Substitutions in a Minibinder Against an Acyl-CoA Thioesterase

The target is an acyl-CoA thioesterase from Sneathiella.

Target sequence: MAPFRYQQQVLFQHCDPAGIVFYPRYFEMVNATVENWFEKVLKVPFADLHMKRHSAVPTATIKTTFKAPSRLGDVLMIDLSVEKIGGASLDLSLTATAETQTRFETFLTLVHMDMNSGKPTGWPTDIRTVLTKLMEEAS

Starting minibinder sequence: RDDAPSWNFNMRAIVRAAEEAARSGGRRPVLVEGFRVSSARPAFRSGNFEVELRAPSLEALRRLLQRYRR

Predicted structure:
Amino acid sequence: MAPFRYQQQVLFQHCDPAGIVFYPRYFEMVNATVENWFEKVLKVPFADLHMKRHSAVPTATIKTTFKAPSRLGDVLMIDLSVEKIGGASLDLSLTATAETQTRFETFLTLVHMDMNSGKPTGWPTDIRTVLTKLMEEAS
Amino acid sequence: RDDAPSWNFNMRAIVRAAEEAARSGGRRPVLVEGFRVSSARPAFRSGNFEVELRAPSLEALRRLLQRYRR
Repeated sequence: MAPFRYQQQVLFQHCDPAGIVFYPRYFEMVNATVENWFEKVLKVPFADLHMKRHSAVPTATIKTTFKAPSRLGDVLMIDLSVEKIGGASLDLSLTATAETQTRFETFLTLVHMDMNSGKPTGWPTDIRTVLTKLMEEAS
Repeated sequence: RDDAPSWNFNMRAIVRAAEEAARSGGRRPVLVEGFRVSSARPAFRSGNFEVELRAPSLEALRRLLQRYRR
């Protein structure tokens, strides 16, 4: 199965005056990819997660290796794959390419938390079912 | 100045910590809204660089999520 792909064009707002991406902007692109993946693949928009399910998926750790600069007008293809499904956690990897060149690689861990108790809580059955199916299809 | 929706506050903390680390050139430890910026050594002589952000605890994550609940 093909990984989930999110397209992000590099806009002026992402860049320093020389037209090179200021690297903290990449974390915004990573977040957008994760949110879109939740909505389009897991079928749980972040608005529903927070407002209807009273839950959140904060990022506990994120590590990015920056391999090449990106410039104003580049089109990044950001591929997301599930690496590990924990009881209340999820490890994701993202790879951004433009013009066949890897620009960055990211590994991150999300923690599923109940906003009422403030504690980690297991993935709801509907979400876990989709995650398990994705892992089976990738193997 | 404006209240941010609580569901995206964690990402703002990550971005703000990364911005401070970038501007300081990595000379000082950075702690913003409970996120600690650290880095692993770059792989060998590749010229690549890494940035790692880590919440110091689950309690810190909980406080970030609850900060803008009103």

Every structure and every binding effect described here is computed; none has been measured in a laboratory.

1. The starting design serves as the first reference. The first variant carries Arg69Leu, in the binder's second helix. Arg69 uses its side chain to hydrogen-bond to the backbone of the target's Met115. As a result of Arg69Leu, affinity is predicted to hold. Leu69 gives up the hydrogen bond and rests against Met115 instead. A likely reading is that a nonpolar contact with a nonpolar residue makes up for the lost polar one. The reference is unchanged.

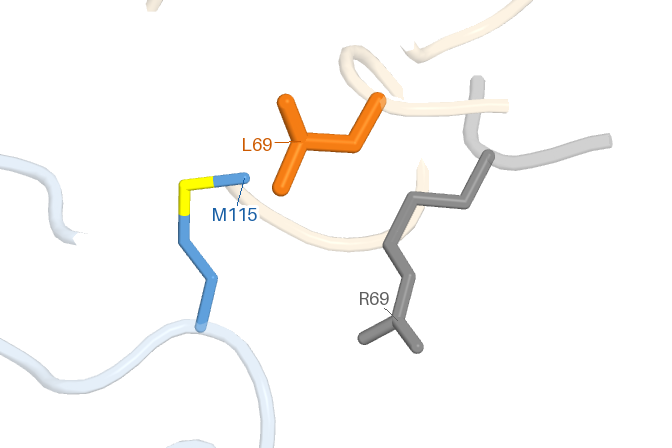
Arg69Leu beside the target's Met115, with the old side chain in gray, the new one in orange and the target in blue. These views use one predicted model apiece and draw its polar contacts as dashes; the discussion ignores those that don't recur across predictions.

2. Leu53Ile falls in the binder's third strand. Leu53 packs against the target's Phe27 and Ile62, and its backbone pairs with that of Ile62. Predicted affinity class for Leu53Ile: improved. Ile53 keeps the backbone pairing and the contact with Phe27 but loses its side-chain packing on Ile62, while the binder's Leu61 gains a contact with the target's Val111. Leucine and isoleucine are equally nonpolar and equal in size, so these contacts do not clearly explain the gain. The variant becomes the new reference.

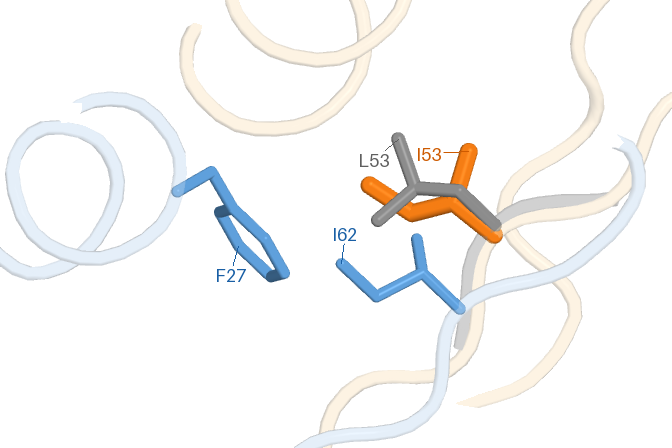
Leu53Ile with the target's Phe27 and Ile62.

3. Phe49Leu is also in the third strand. Phe49 packs on the target's Tyr23 and Phe66, and its backbone pairs with that of Phe66. Within the binder, the Phe49Leu change is not expected to alter its affinity for the target. Leu49 retains all of these contacts. Some packing by the binder's Leu58 and Leu61 disappears, and Ala55 gains a contact with the target's Ala60. Probably a large nonpolar side chain is enough here, aromatic or not. The reference stays as it was.

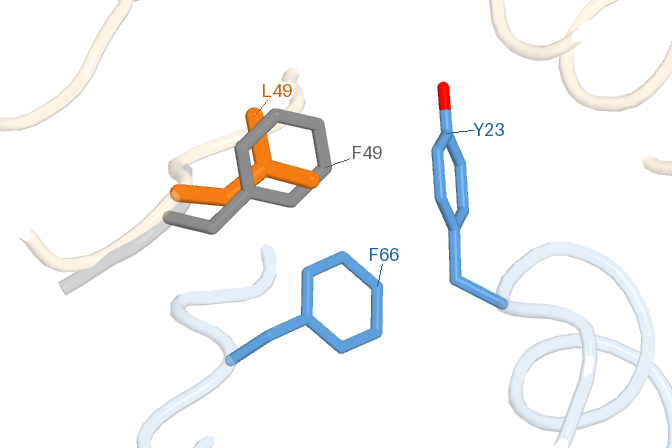
Phe49Leu with the target's Tyr23 and Phe66.

4. The next variant returns to the same position with Phe49Ser, replacing the same packing on the target's Tyr23 and Phe66. Change: Phe49Ser. Predicted effect on the binder's hold on the target: looser. Ser49 keeps only the backbone pairing with Phe66; its side chain reaches neither aromatic ring. Elsewhere, the binder's Glu50 loses a hydrogen bond to the target's Thr65, and Leu61 loses Val111. Serine is small and polar, which probably leaves this nonpolar contact unfilled. The reference is retained.

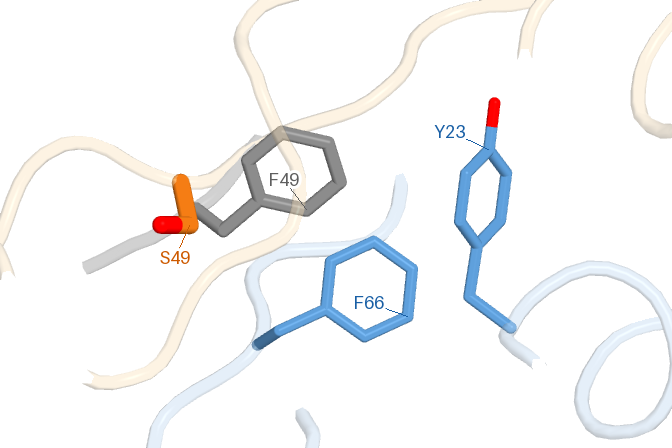
Phe49Ser with the target's Tyr23 and Phe66.

5. Ala18Glu moves to the binder's first helix, where the small Ala18 sits against the target's Pro24 and Phe27. Ala18Glu leaves the modelled hold of the binder on the target, versus the running best, much looser. The model no longer settles on a dependable placement for the binder, so no new contacts can be read from it. Glutamate is both larger than alanine and charged, and either property could be unwelcome beside two nonpolar residues. The reference does not change.

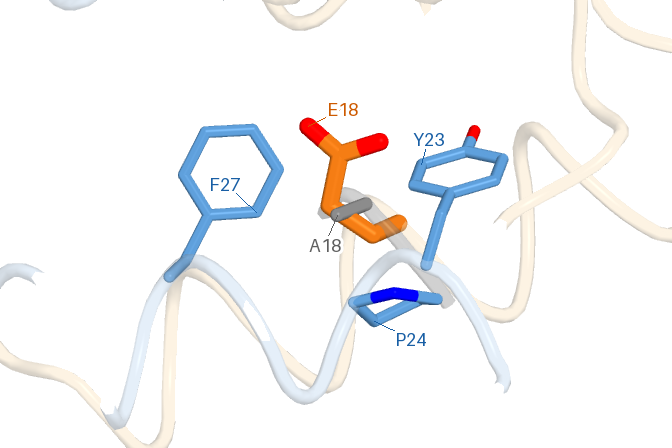
Ala18Glu, laid onto the earlier design's pose, with the target's Tyr23, Pro24 and Phe27.

6. One position along the same helix, the variant carries Glu19Tyr. Glu19 packs on the target's Pro24 and forms a salt bridge with Arg25. Swap in Glu19Tyr and the binder ends up, by prediction, a far weaker binder. Again the computed complex has no reliable arrangement, and new contacts cannot be assigned. Tyrosine carries no negative charge to pair with Arg25, so loss of the salt bridge is a plausible contributor. The reference stands.

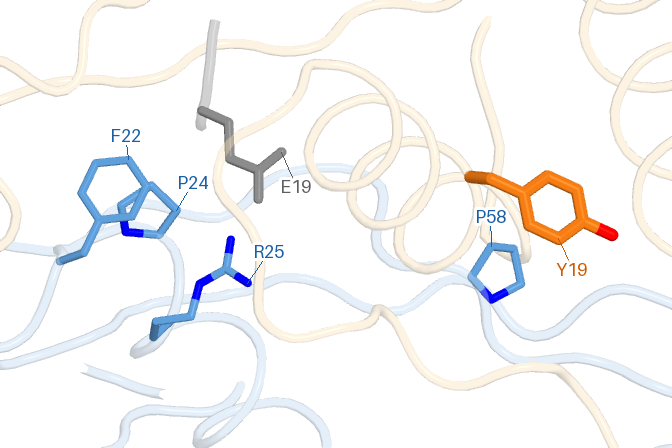
Glu19Tyr, laid onto the earlier design's pose, with the target's Phe22, Pro24, Arg25 and Pro58.

7. Asn10Ser lies near the start of the first helix. Asn10 packs on the target's Pro58, and its side chain hydrogen-bonds to the backbone of Thr59. As a result of Asn10Ser, predicted affinity increases. Ser10 preserves both interactions and adds packing on Thr59. The binder's Phe44, in a loop, also gains contacts with the target's Tyr23, Phe66 and Ala68. Serine is smaller yet still polar, which may let it sit closely here without giving up the hydrogen bond. This variant becomes the reference, now carrying Asn10Ser + Leu53Ile.

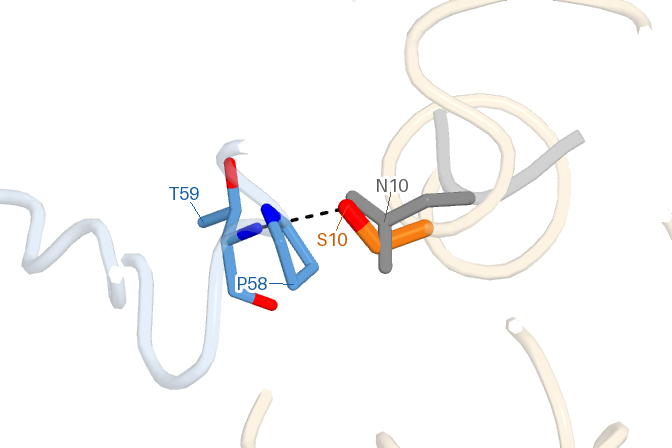
Asn10Ser with the target's Pro58 and Thr59.

8. Phe49Lys tests a third replacement for the phenylalanine that packs on the target's Tyr23 and Phe66. Predicted affinity class for Phe49Lys: compromised. Lys49 keeps the backbone pairing and some packing on Phe66 but loses Tyr23. The binder's Phe44 loses its contacts with Tyr23, Phe66 and Ala68, though the backbone of Ala18 gains a hydrogen bond to Tyr23 and Ala55 gains packing on Ala60. A positive charge is probably a poor substitute for a nonpolar side chain at this site. The reference remains in place.

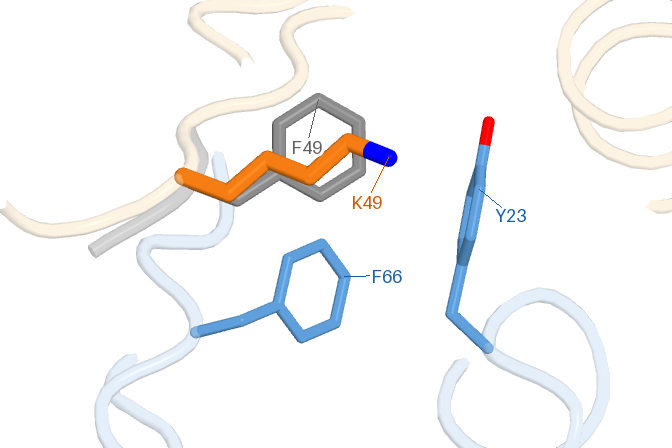
Phe49Lys with the target's Tyr23 and Phe66.

9. Arg54Met is at the end of the third strand, where Arg54 packs on the target's Thr61. Within the binder, the Arg54Met change is predicted to decrease its affinity for the target. Met54 still packs on Thr61, so the local contact survives. The losses are elsewhere: the binder's Phe44 leaves Tyr23 and Phe66, and Ile53 leaves Phe27. Methionine lacks arginine's charge and polarity, which may matter beside a polar threonine, but the contacts do not settle the point. The reference is kept.

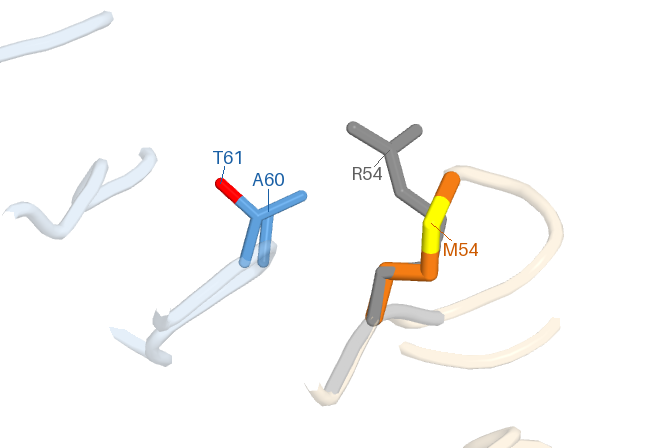
Arg54Met with the target's Ala60 and Thr61.

10. In a binder loop, Arg41 makes a hydrogen bond to the target's Tyr23 through its backbone rather than its side chain. The variant carries Arg41Met. Change: Arg41Met. Predicted effect on the binder's hold on the target: looser. Met41 has no lasting contact with the target, and the binder's Phe44 loses Tyr23, Phe66 and Ala68. Because the lost bond belonged to the backbone, the change of side chain does not directly explain its disappearance. The reference is unaltered.

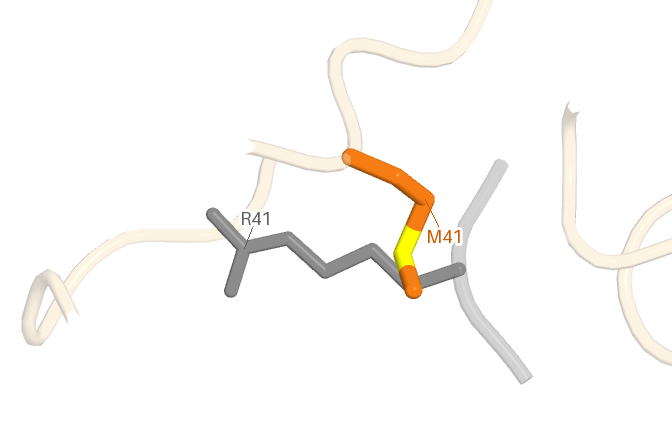
Arg41Met, with the old binder laid onto the new pose and no target residue close enough to be drawn.

11. Met11Leu is in the first helix, where Met11 packs on the target's Phe27 and Asn31. Met11Leu leaves the predicted hold of the binder on the target, versus the running best, looser. Leu11 touches Asn31 but no longer Phe27, and the binder's Phe44 loses Tyr23. Both side chains are nonpolar, but leucine is shorter, so reduced reach toward Phe27 is a reasonable inference. The reference carries on.

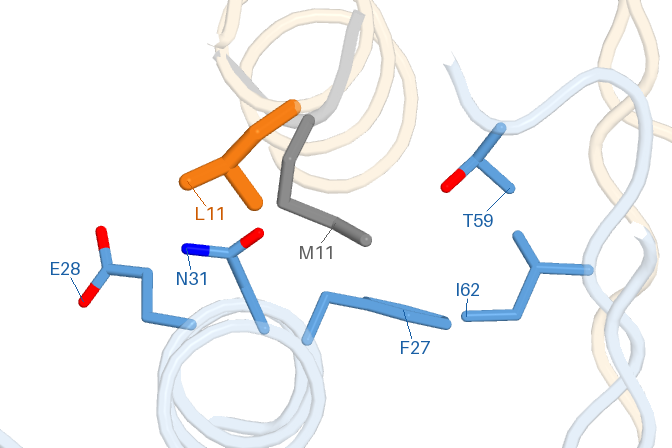
Met11Leu with the target's Phe27, Glu28, Asn31, Thr59 and Ile62.

12. Arg41Phe revisits the loop residue whose backbone hydrogen-bonds to the target's Tyr23. Swap in Arg41Phe and the binder ends up, by prediction, a weaker binder. Phe41 packs on Tyr23, and the backbone of the binder's Ala18 gains a hydrogen bond to the same residue. Against this, position 41 loses its own backbone bond, and Phe44 loses Tyr23, Phe66 and Ala68. The new aromatic contact evidently does not compensate; like Met41, Phe41 also lacks arginine's positive charge, though no contact shows that charge at work. The reference holds its place.

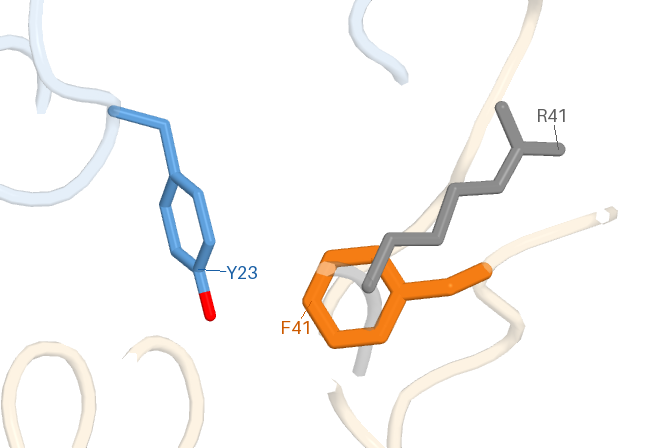
Arg41Phe, with the old binder laid onto the new pose, and the target's Tyr23.

13. Ala55Asp sits in the loop just after the third strand. The backbone of Ala55 pairs with that of the target's Ala60. As a result of Ala55Asp, predicted affinity decreases sharply. Asp55 keeps the backbone pairing, and the binder's Ile53 gains packing on Ile62. However, Leu58 and Leu61 both lose Val111, and Phe44 loses Tyr23. Aspartate brings a negative charge and more bulk than alanine, which probably disturbs the nonpolar packing nearby. The reference is not replaced.

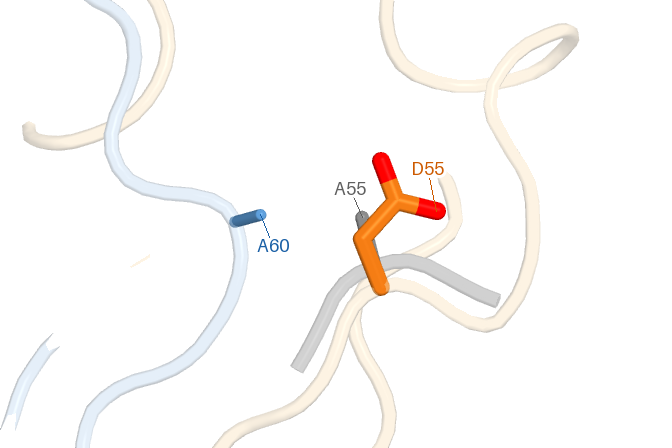
Ala55Asp with the target's Ala60.

14. Trp7Pro changes the loop ahead of the first helix. Trp7 packs on the target's Phe46 and His50. Predicted affinity class for Trp7Pro: improved. Pro7 stays on Phe46, exchanges His50 for Leu49, and forms a backbone hydrogen bond with Val57. The neighboring Asn8 now packs on Pro58 and hydrogen-bonds to both the side chain and the backbone of Thr59, while Phe44 loses Ala68. Proline is much smaller than tryptophan, which may let this loop sit closer to the target. The variant becomes the reference, carrying Trp7Pro + Asn10Ser + Leu53Ile.

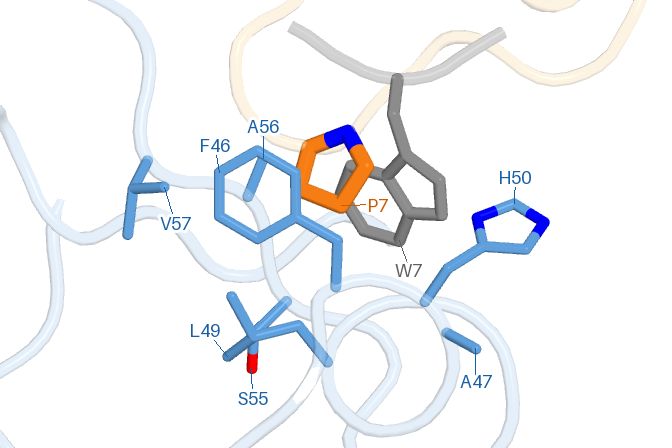
Trp7Pro with the target's Phe46, Ala47, Leu49, His50, Ser55, Ala56 and Val57.

15. Phe44Val alters a loop residue that, in the current reference, has no steady contact with the target. Within the binder, the Phe44Val change is not predicted to alter its affinity for the target. Val44 packs on Tyr23, and the backbone of the binder's Asn48 pairs with that of Phe66. In exchange, Asn48 loses its packing on Lys67, and Ile14 loses Phe27. These gains and losses may roughly cancel. The reference stays put.

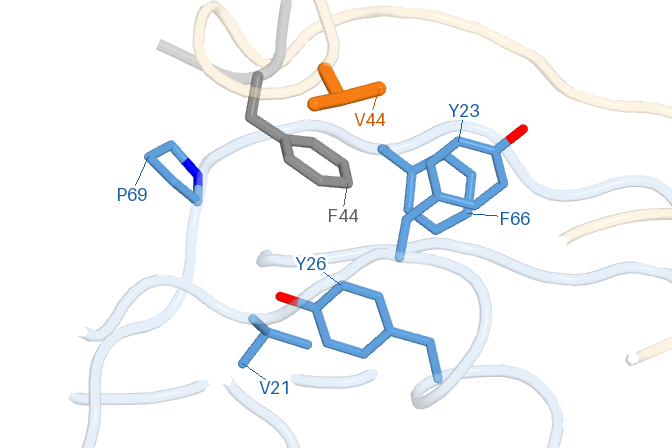
Phe44Val with the target's Val21, Tyr23, Tyr26, Phe66 and Pro69.

16. Ala4Leu is near the binder's start, where Ala4 makes only a marginal contact with the target's His50. Change: Ala4Leu. Predicted effect on the binder's hold on the target: neither tighter nor looser. Leu4 packs on both His50 and Met115. The larger nonpolar side chain gains contacts, but they probably add little at this edge of the interface. The reference is again unchanged.

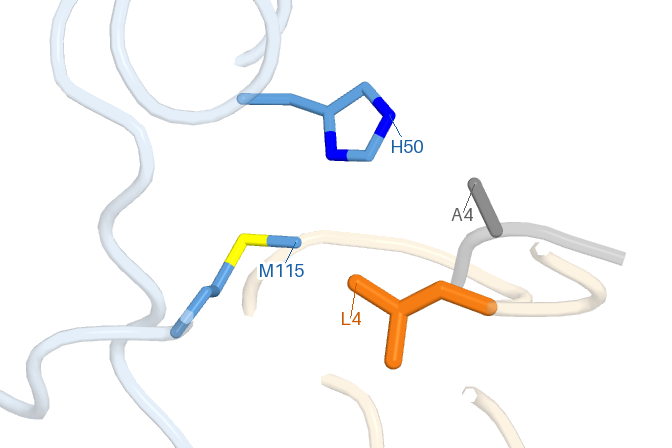
Ala4Leu with the target's His50 and Met115.

The best design overall is therefore the one carrying Trp7Pro + Asn10Ser + Leu53Ile, with a large predicted improvement in binding over the starting design and a confidently modelled interface.

Best design sequence: RDDAPSPNFSMRAIVRAAEEAARSGGRRPVLVEGFRVSSARPAFRSGNFEVEIRAPSLEALRRLLQRYRR

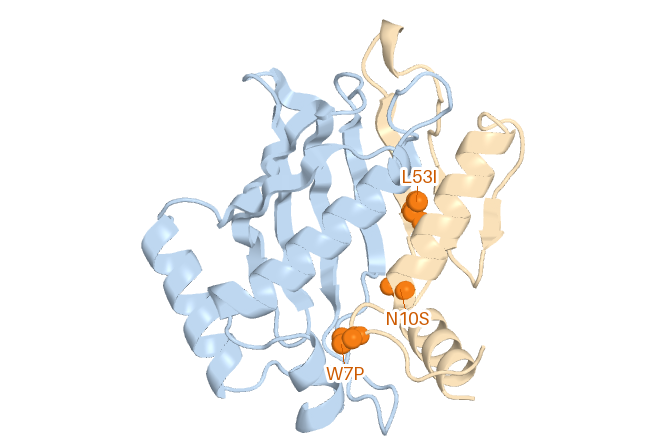
The whole complex, target in pale blue and binder in pale orange, with the side chains that differ from the start as orange spheres.

What does this target want from a binder? The predictions favor a first helix that meets the target's Pro24 and Phe27 with fitted, mostly nonpolar side chains. Position 18 appears to need something small and uncharged, and methionine is preferred to leucine at position 11. Glutamate at position 19 is worth keeping opposite the target's Arg25, although only tyrosine was tried in its place.

Around the target's Pro58 and Thr59, the predictions favor a compact lead-in to that helix: proline at position 7 and a small polar serine at position 10, which keeps its hydrogen bond to Thr59.

Along the target's strand from Ala60 to Phe66, backbone pairing is necessary but not sufficient, since weakened variants often retain it. Position 49 calls for a large nonpolar side chain: phenylalanine and leucine are predicted to be equivalent, while serine and lysine both cost affinity. Isoleucine is favored at position 53, arginine at position 54 and small, uncharged alanine at position 55, where aspartate is especially costly. Arginine is also favored at position 41, for reasons the contacts leave open.

Positions 4, 44 and 69 tolerate the replacements tried. The binder's Val51, Leu58 and Leu61 make nonpolar contacts that look useful but were never varied. Above all, the predictions advise against placing charge in the nonpolar parts of the interface, and against judging a substitution by its new contacts alone: Phe41 gained one and still lost ground.